# Side-chain swaps in an antibody Fv against the toxin RelE

Our target was the addiction module toxin RelE from the DPANN group.

Target sequence: MKKYKVFRSIGFQEEIAKYDKSIQDRVDKIEDKLVDNPEYGNPLGAKWFRESRFENYRIYFLIYEELDAIYIVAISGKKDQQKTINTIKIFLEFFRDEIEKLVRENSSQDEES

Starting Fv, with heavy (HC) and light (LC) chains each numbered sequentially: VH: EVQLVESGGGLVQPGGSLRLSCAASGFTIENLYMNWVRQAPGKGLEWVGEIETEENGYTTHYAESVKGRFTISRDDSKNSLYLQMNSLKTEDTAVYYCARKGEGGTTDLKKLLDLIPWGQGTTVTVSS VL: DIVMTQTPLSLSVTPGQPASISCKSSQSLLNDDGDTQLNWVLQKPGQSPQRLIYEVSNRVSGVPDRFSGSGSGTDFTLKISRVEAEDVGVYYCMQTDDLWTFGQGTKLEIK

Structure prediction before any mutation:
């Protein structure tokens, strides 16, 4: 059916690179599930703001239905969940600007960038 | 891009009033405690007051030196912080800054929080 | 209210030499969450204050590693391992646990 393109923020990509391979592989598998099922995981107060849990970790993602895009923006442990949620909410416009640029670049190799 | 910009400063006589604004761009203030800080000419930094979030009832706190004369408010829909200053005194002469409350927090978002600088300041001069 | 006391209030340092600034609070800054909201801010000449250190010892992104913070309870220290010309300005410690309180500031100058 409708498929989503999954993107990572620069900050998330830099942070996940510090984790061991097994954690990175788990994140890759979660991304694969999100392509077909953007509602995988748990809502965080809105349908478009969700987490996916594994072990003691959470990854946090934003769903942009109008862009057919999912943006993974953070990872945290259990203790830092509320602080991470609060910080993501501070930067929602910042993340929106980033994902719009990424989608534009991805959908058109010749968009006169 | 990510910034806080104060405005509304000027020259005013003792006993007068002035309203300062602080506009945020590139991030939202809705979930941040916001603060006013001032610096008199040639002096150190002095905290003026703080306003909490909607979740905490928009509670405000003030330094004793301004209590009863200054009122902090916010409009989250306009991403703005305000300082209403009444009954101004010459000792209120200062550059006024707005700033977010610092937080402990998540390590992977620390770099984004670090992007939020103090504002550039707006100057209030109270003289007869 | 929590009073923050800085020493020294003025510091003149030969380039390349270390500098140390002390900050003492009138009461413990260790809160119930185990956090200590003790921060350091630098105001360079003609500029707005900028963040250097948060939660005692964490450098803000982009702050050189020659800056370090330490301490606990009521006693805190900012150290600069090798002072450079760009480090001139006024350094403030501040607590943000119970509202905000600043130290008096320490003016750093180059000899």
């Amino acid at each position: 059916m409708k498929k989503y393109k999954v993107f990572r923020s620069i900050g998330f990509q830099e942070e996940i690179a510090k984790y061991d391979k097994s954690i990175q592989d788990r994140v890759d598998k979660i991304e694969d599930k999100l392509v077909d099922n953007p509602e995988y995981g748990n809502p965080l107060g809105a349908k478009w703001f969700r987490e996916s849990r594994f072990e003691n970790y959470r990854i946090y993602f934003l769903i942009y239905e109008e862009l057919d895009a999912i943006y993974i923006v953070a990872i945290s442990g259990k203790k830092d969940q509320q602080k991470t949620i609060n910080t993501i909410k501070i930067f929602l416009e910042f993340f929106r600007d980033e994902i719009e640029k990424l989608v534009r670049e991805n959908s058109s190799q010749d968009e006169e960038s | 891009e990510v910034q806080l910009v104060e405005s509304g400063g000027g020259l005013v006589q003792p006993g007068g009033s002035l309203r300062l604004s602080c506009a945020a761009s590139g991030f939202t203030i809705e979930n941040l405690y916001m603060n006013w800080v001032r610096q008199a000419p040639g002096k150190g930094l002095e905290w003026v007051g703080e306003i909490e979030t909607e979740e905490n009832g928009y509670t405000t706190h003030y330094a004793e030196s301004v209590k009863g004369r200054f009122t902090i408010s916010r409009d989250d829909s306009k991403n703005s912080l305000y300082l209403q200053m009444n009954s101004l005194k010459t000792e209120d002469t200062a550059v006024y800054y707005c700033a977010r409350k610092g937080e402990g927090g998540t390590t992977d978002l620390k770099k984004l929080l670090d992007l939020i600088p103090w504002g550039q300041g707006t100057t209030v001069t109270v003289s007869s | 209210d929590i009073v923050m006391t800085q020493t020294p209030l003025s510091l003149s340092v030969t380039p390349g030499q270390p500098a140390s600034i002390s900050c003492k609070s009138s009461q413990s800054l260790l809160n119930d969450d185990g956090d200590t909201q003790l921060n350091w801010v630098l105001q360079k000449p003609g500029q707005s204050p900028q963040r250097l250190i948060y939660e005692v010892s964490n450098r803000v992104s982009g702050v050189p590693d020659r800056f370090s913070g330490s301490g606990s309870g009521t006693d805190f220290t900012l150290k600069i391992s090798r002072v450079e010309a760009e480090d001139v300005g006024v350094y403030y410690c501040m607590q943000t646990d119970d509202l905000w309180t600043f130290g008096q500031g320490t003016k750093l100058e180059i000899k």

Every structure and binding outcome here was predicted by computation, and none was measured.

## Round 1: HC F27N

We began in CDR-H1 with HC F27N, where the phenylalanine lay against target I90 and F91. The variant was predicted to bind less strongly than the starting design, which remained our reference, the best so far. The asparagine could not be placed reliably, and a small polar amide probably made a poor partner for those greasy side chains.

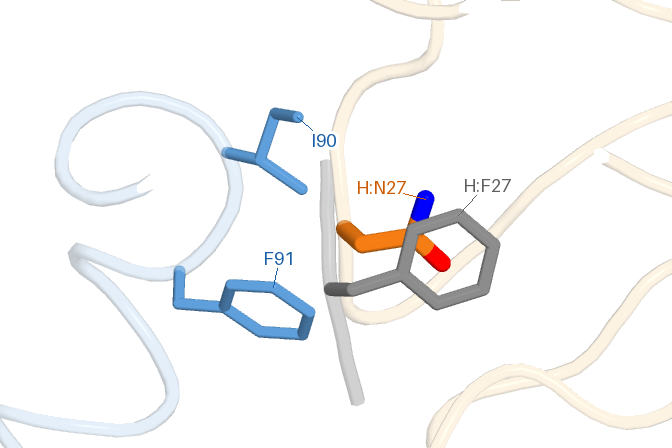
HC F27N, with the old side chain in gray, the new one in orange, and target I90 and F91 in blue. The close-ups each come from a single predicted structure, whose polar contacts are dashed; the discussion ignores those that don't recur across predictions.

## Round 2: HC D108F

In CDR-H3, HC D108F replaced an aspartate that touched target E15 and A74 and hydrogen-bonded to the I75 backbone. After the swap, predicted affinity was higher, and this became the reference.

The ring rested on target G11 and E15, and the residue made a backbone hydrogen bond to E15. Removing a negative charge beside a glutamate plausibly helped. Elsewhere, LC D33 gained a salt bridge to target K83, while HC K111 lost its bridge to target E14.

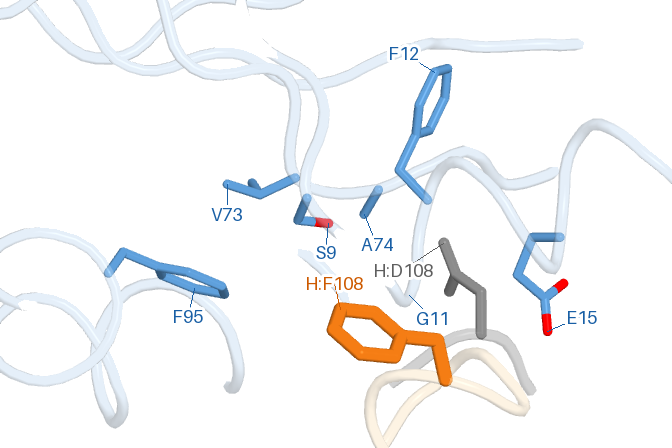
HC D108F among target residues including G11, E15 and A74.

## Round 3: HC N31Y

Next came HC N31Y, at a CDR-H1 asparagine that touched target I90. The computed outcome for binding was an improvement, and the swap was carried forward. The tyrosine reached across target N86, K89 and I90, so broader coverage of that helix may have been the benefit.

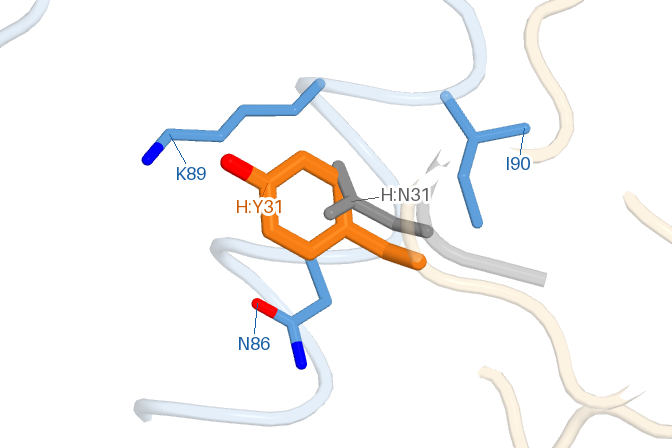
HC N31Y beside target N86, K89 and I90.

## Round 4: LC G34E

LC G34E changed a CDR-L1 glycine that had no stable contact with the target. Given this swap, the variant was expected to roughly equal the reference in binding, and it was not kept. The glutamate formed a salt bridge with target K83, but LC D33 lost its own, apparently an even trade.

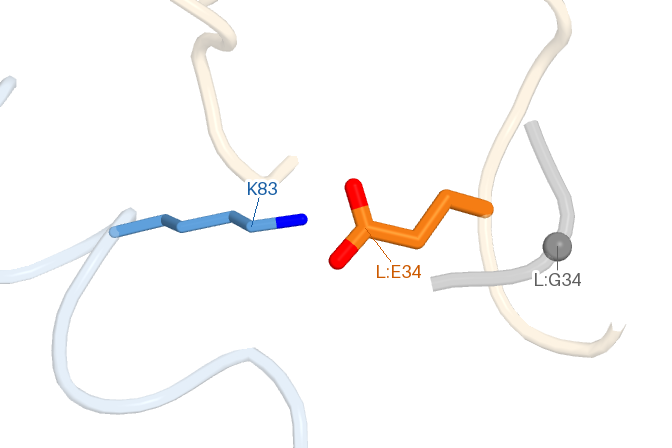
LC G34E near target K83.

## Round 5: LC D33E

Next door, LC D33E lengthened the aspartate that paired with target K83 and made a backbone hydrogen bond to K79. Computationally, the variant bound comparably to the reference, which stayed in place. The glutamate only grazed target K83, suggesting that these polar contacts contributed little.

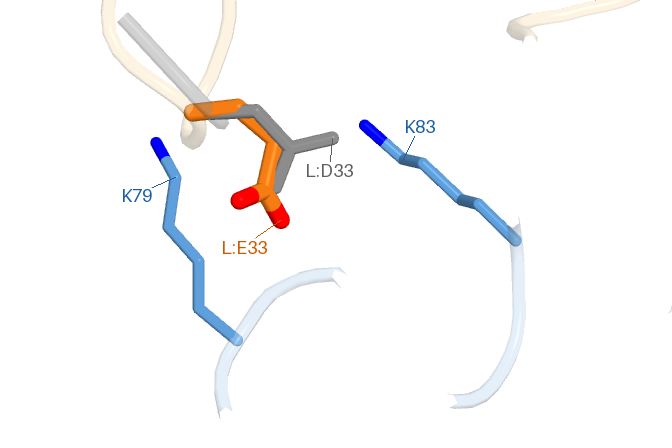
LC D33E with target K79 and K83.

## Round 6: HC F27N and HC T107G

This round paired HC F27N, at the ring lying on target I90 and F91, with HC T107G, at a CDR-H3 threonine that brushed target E15. The variant was predicted to bind less strongly than the reference and was set aside.

HC N27 kept only target F91, the glycine still skimmed target E15, and contacts with target S76 and K83 disappeared elsewhere. Losing the ring probably hurt, as in round 1, though the glycine's share could not be separated.

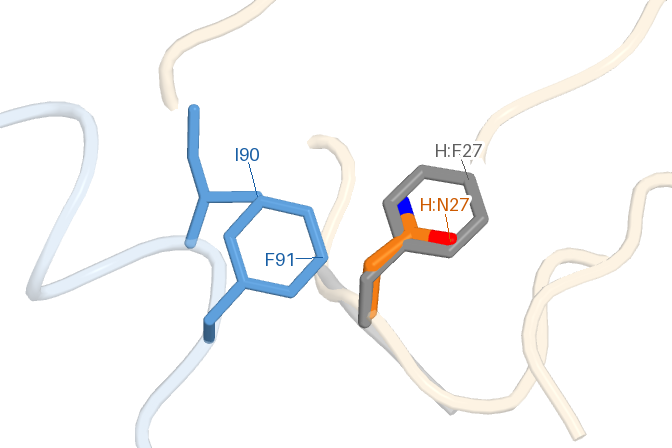
HC F27N beside target I90 and F91.

## Round 7: HC L112W

HC L112W enlarged a CDR-H3 leucine nestled against target F91, F94 and F95. After the swap, modelled affinity was lower, so the leucine stayed. The tryptophan kept those partners and added target S9, so the contacts did not explain the decline. Perhaps its bulk fitted this aromatic patch less comfortably.

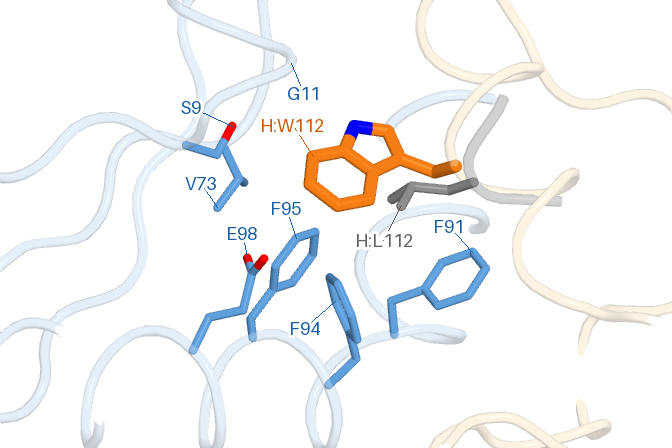
HC L112W among target residues including S9, F91, F94 and F95.

## Round 8: HC G105L and HC T106D

HC G105L and HC T106D came together in CDR-H3, where the glycine lightly touched target D80, K83 and T84 and the threonine rested on target S76. The predicted outcome for binding was a decline, and neither was kept.

The leucine met target K83 and T87, the aspartate found no lasting partner, and LC D33 lost its salt bridge. Crowding at the former glycine, or a new negative charge near target D80, could have been responsible.

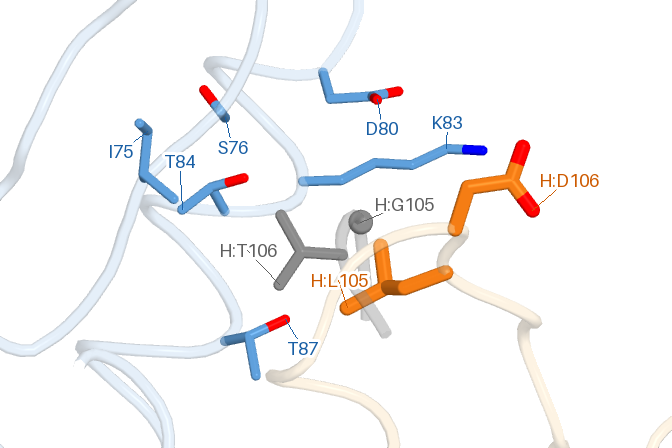
HC G105L and HC T106D with target residues including S76, D80, K83 and T87.

## Round 9: HC E103P

HC E103P replaced a CDR-H3 glutamate that leaned on target K83. With this swap, the variant was expected to surpass the reference in binding, and it took over that role. The proline sat against target I90, and several other loop contacts shifted. Its nonpolar ring likely suited isoleucine, and it may also have stiffened the loop.

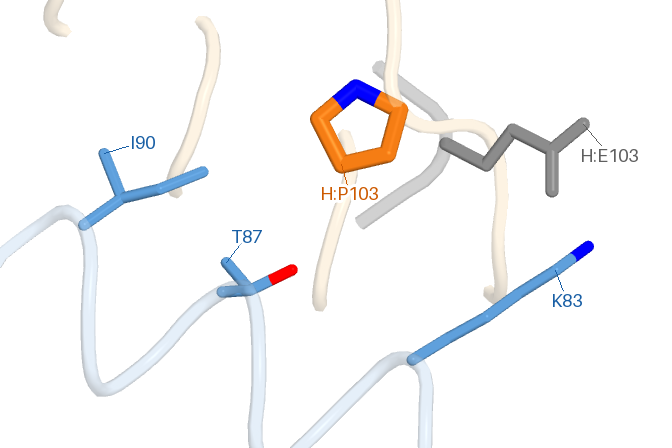
HC E103P with target K83, T87 and I90.

## Round 10: HC T107P and HC D114Q

HC T107P and HC D114Q altered CDR-H3 residues that, in this reference, made no consistent target contact. Computationally, the variant compared favorably with the reference in binding, and both swaps were carried forward.

The proline only brushed target E15 and the glutamine had no steady partner, but HC G104 gained a backbone hydrogen bond to target T87. A better loop shape was a plausible cause, though neither swap could be credited alone.

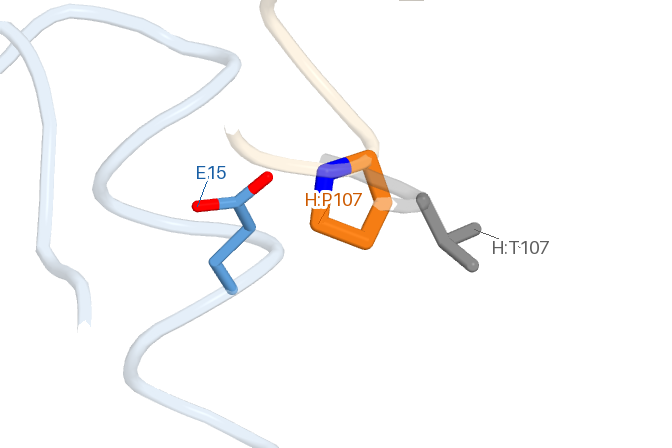
HC T107P near target E15.

## Round 11: HC L113A

HC L113A trimmed a CDR-H3 leucine that pressed on target T87 and F91. The variant was predicted to bind far less strongly than the reference and was dropped. The alanine scarcely reached target F91, probably leaving a gap in the hydrophobic packing that new contacts elsewhere could not offset.

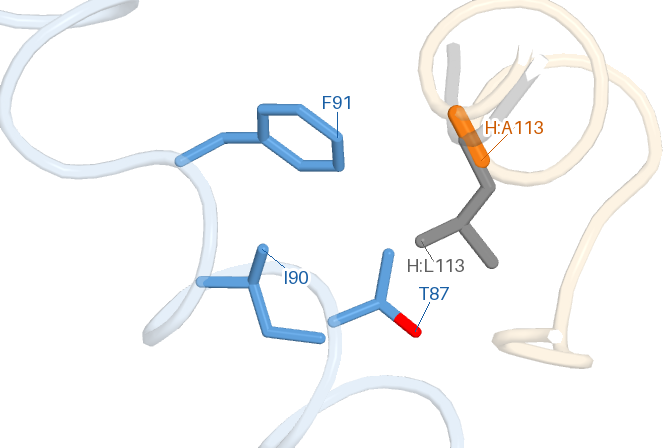
HC L113A with target T87, I90 and F91.

## Round 12: HC P107L

HC P107L exchanged the CDR-H3 proline that skimmed target E15. After the swap, computed affinity was much lower, so the proline stayed. The leucine just reached target K18, and HC L109 lost touch with target I88. So large an effect from so marginal a contact suggested that the proline mattered through backbone shape.

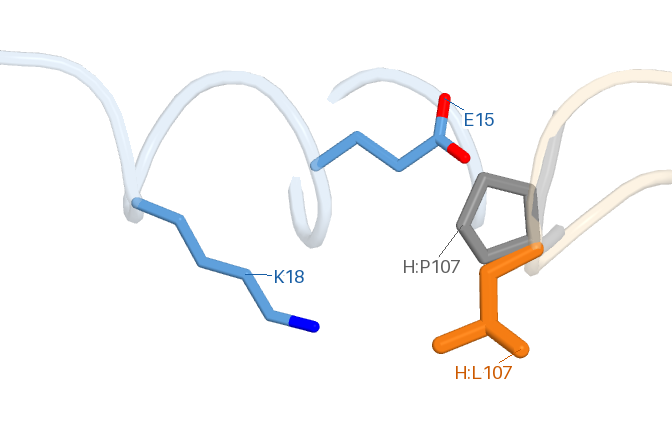
HC P107L near target E15 and K18.

## Round 13: HC Y31F

Back in CDR-H1, HC Y31F removed the hydroxyl from the tyrosine spanning target N86, K89 and I90. The modelled outcome for binding was a decline, and the tyrosine was retained. Phenylalanine touched the same residues, although HC L109 again lost target I88. The contacts gave no clear explanation, but the hydroxyl may have suited this partly polar surface.

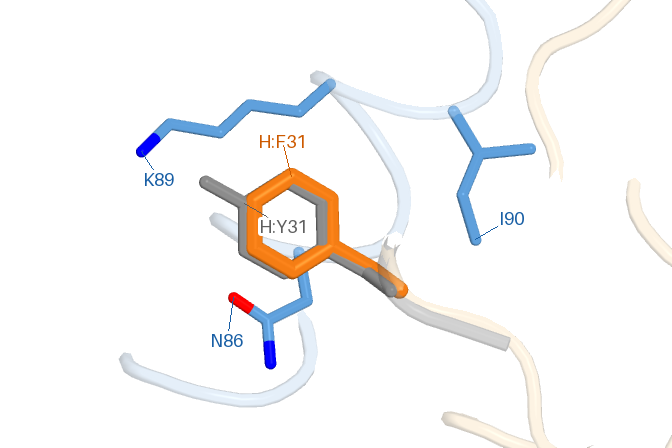
HC Y31F beside target N86, K89 and I90.

## Round 14: HC I116T

HC I116T changed a CDR-H3 isoleucine that lay against target F91. Given this swap, the variant was expected to fall far short of the reference in binding, and it was discarded. The threonine held no stable contact, presumably being too short and polar to cover that aromatic ring.

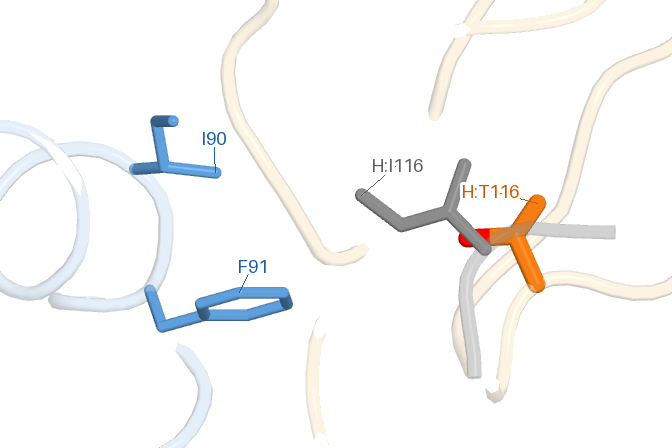
HC I116T with target I90 and F91.

## Round 15: HC Y31N and LC D33S

HC Y31N removed the ring on target N86, K89 and I90, while LC D33S removed the charge paired with target K83. Computationally, the variant bound about as well as the reference, which remained unchanged.

The serine had no lasting contact, while the asparagine touched target N86 and I90 and hydrogen-bonded to the N86 backbone. That bond may have made up for the ring favored in round 3, but the paired swaps left this uncertain.

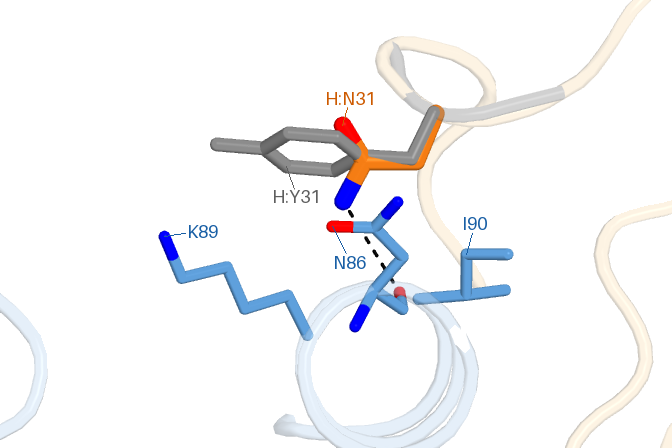
HC Y31N beside target N86, K89 and I90.

## What the predictions favored

The best design came from round 10 and carried HC N31Y, E103P, T107P, D108F and D114Q. It was predicted to bind far better than the start, with a confidently modelled interface.

Final sequence: VH: EVQLVESGGGLVQPGGSLRLSCAASGFTIEYLYMNWVRQAPGKGLEWVGEIETEENGYTTHYAESVKGRFTISRDDSKNSLYLQMNSLKTEDTAVYYCARKGPGGTPFLKKLLQLIPWGQGTTVTVSS VL: DIVMTQTPLSLSVTPGQPASISCKSSQSLLNDDGDTQLNWVLQKPGQSPQRLIYEVSNRVSGVPDRFSGSGSGTDFTLKISRVEAEDVGVYYCMQTDDLWTFGQGTKLEIK

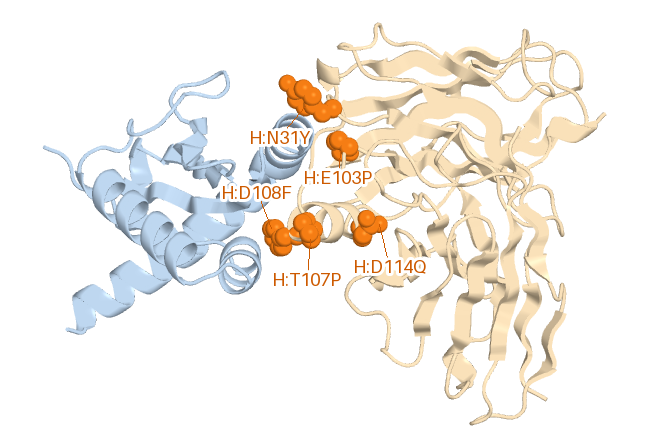
The whole final complex, with the target in pale blue, the binder in pale orange, and side chains that differ from the start as orange spheres.

So what did this target want? Above all, the predictions favored hydrophobic cover for its helical I90, F91, F94 and F95, supplied by aromatic HC F27 and aliphatic HC L112, L113 and I116. They also favored phenylalanine over aspartate at HC 108, beside target E15, and prolines at HC 103 and 107. At HC 31 they preferred tyrosine to phenylalanine, although asparagine kept pace in one pairing. The LC salt bridge to target K83 appeared dispensable.

The swaps to avoid, by these predictions, were small or polar replacements around target F91, tryptophan at HC 112, the leucine and aspartate pair at HC 105 and 106, and leucine in place of HC P107.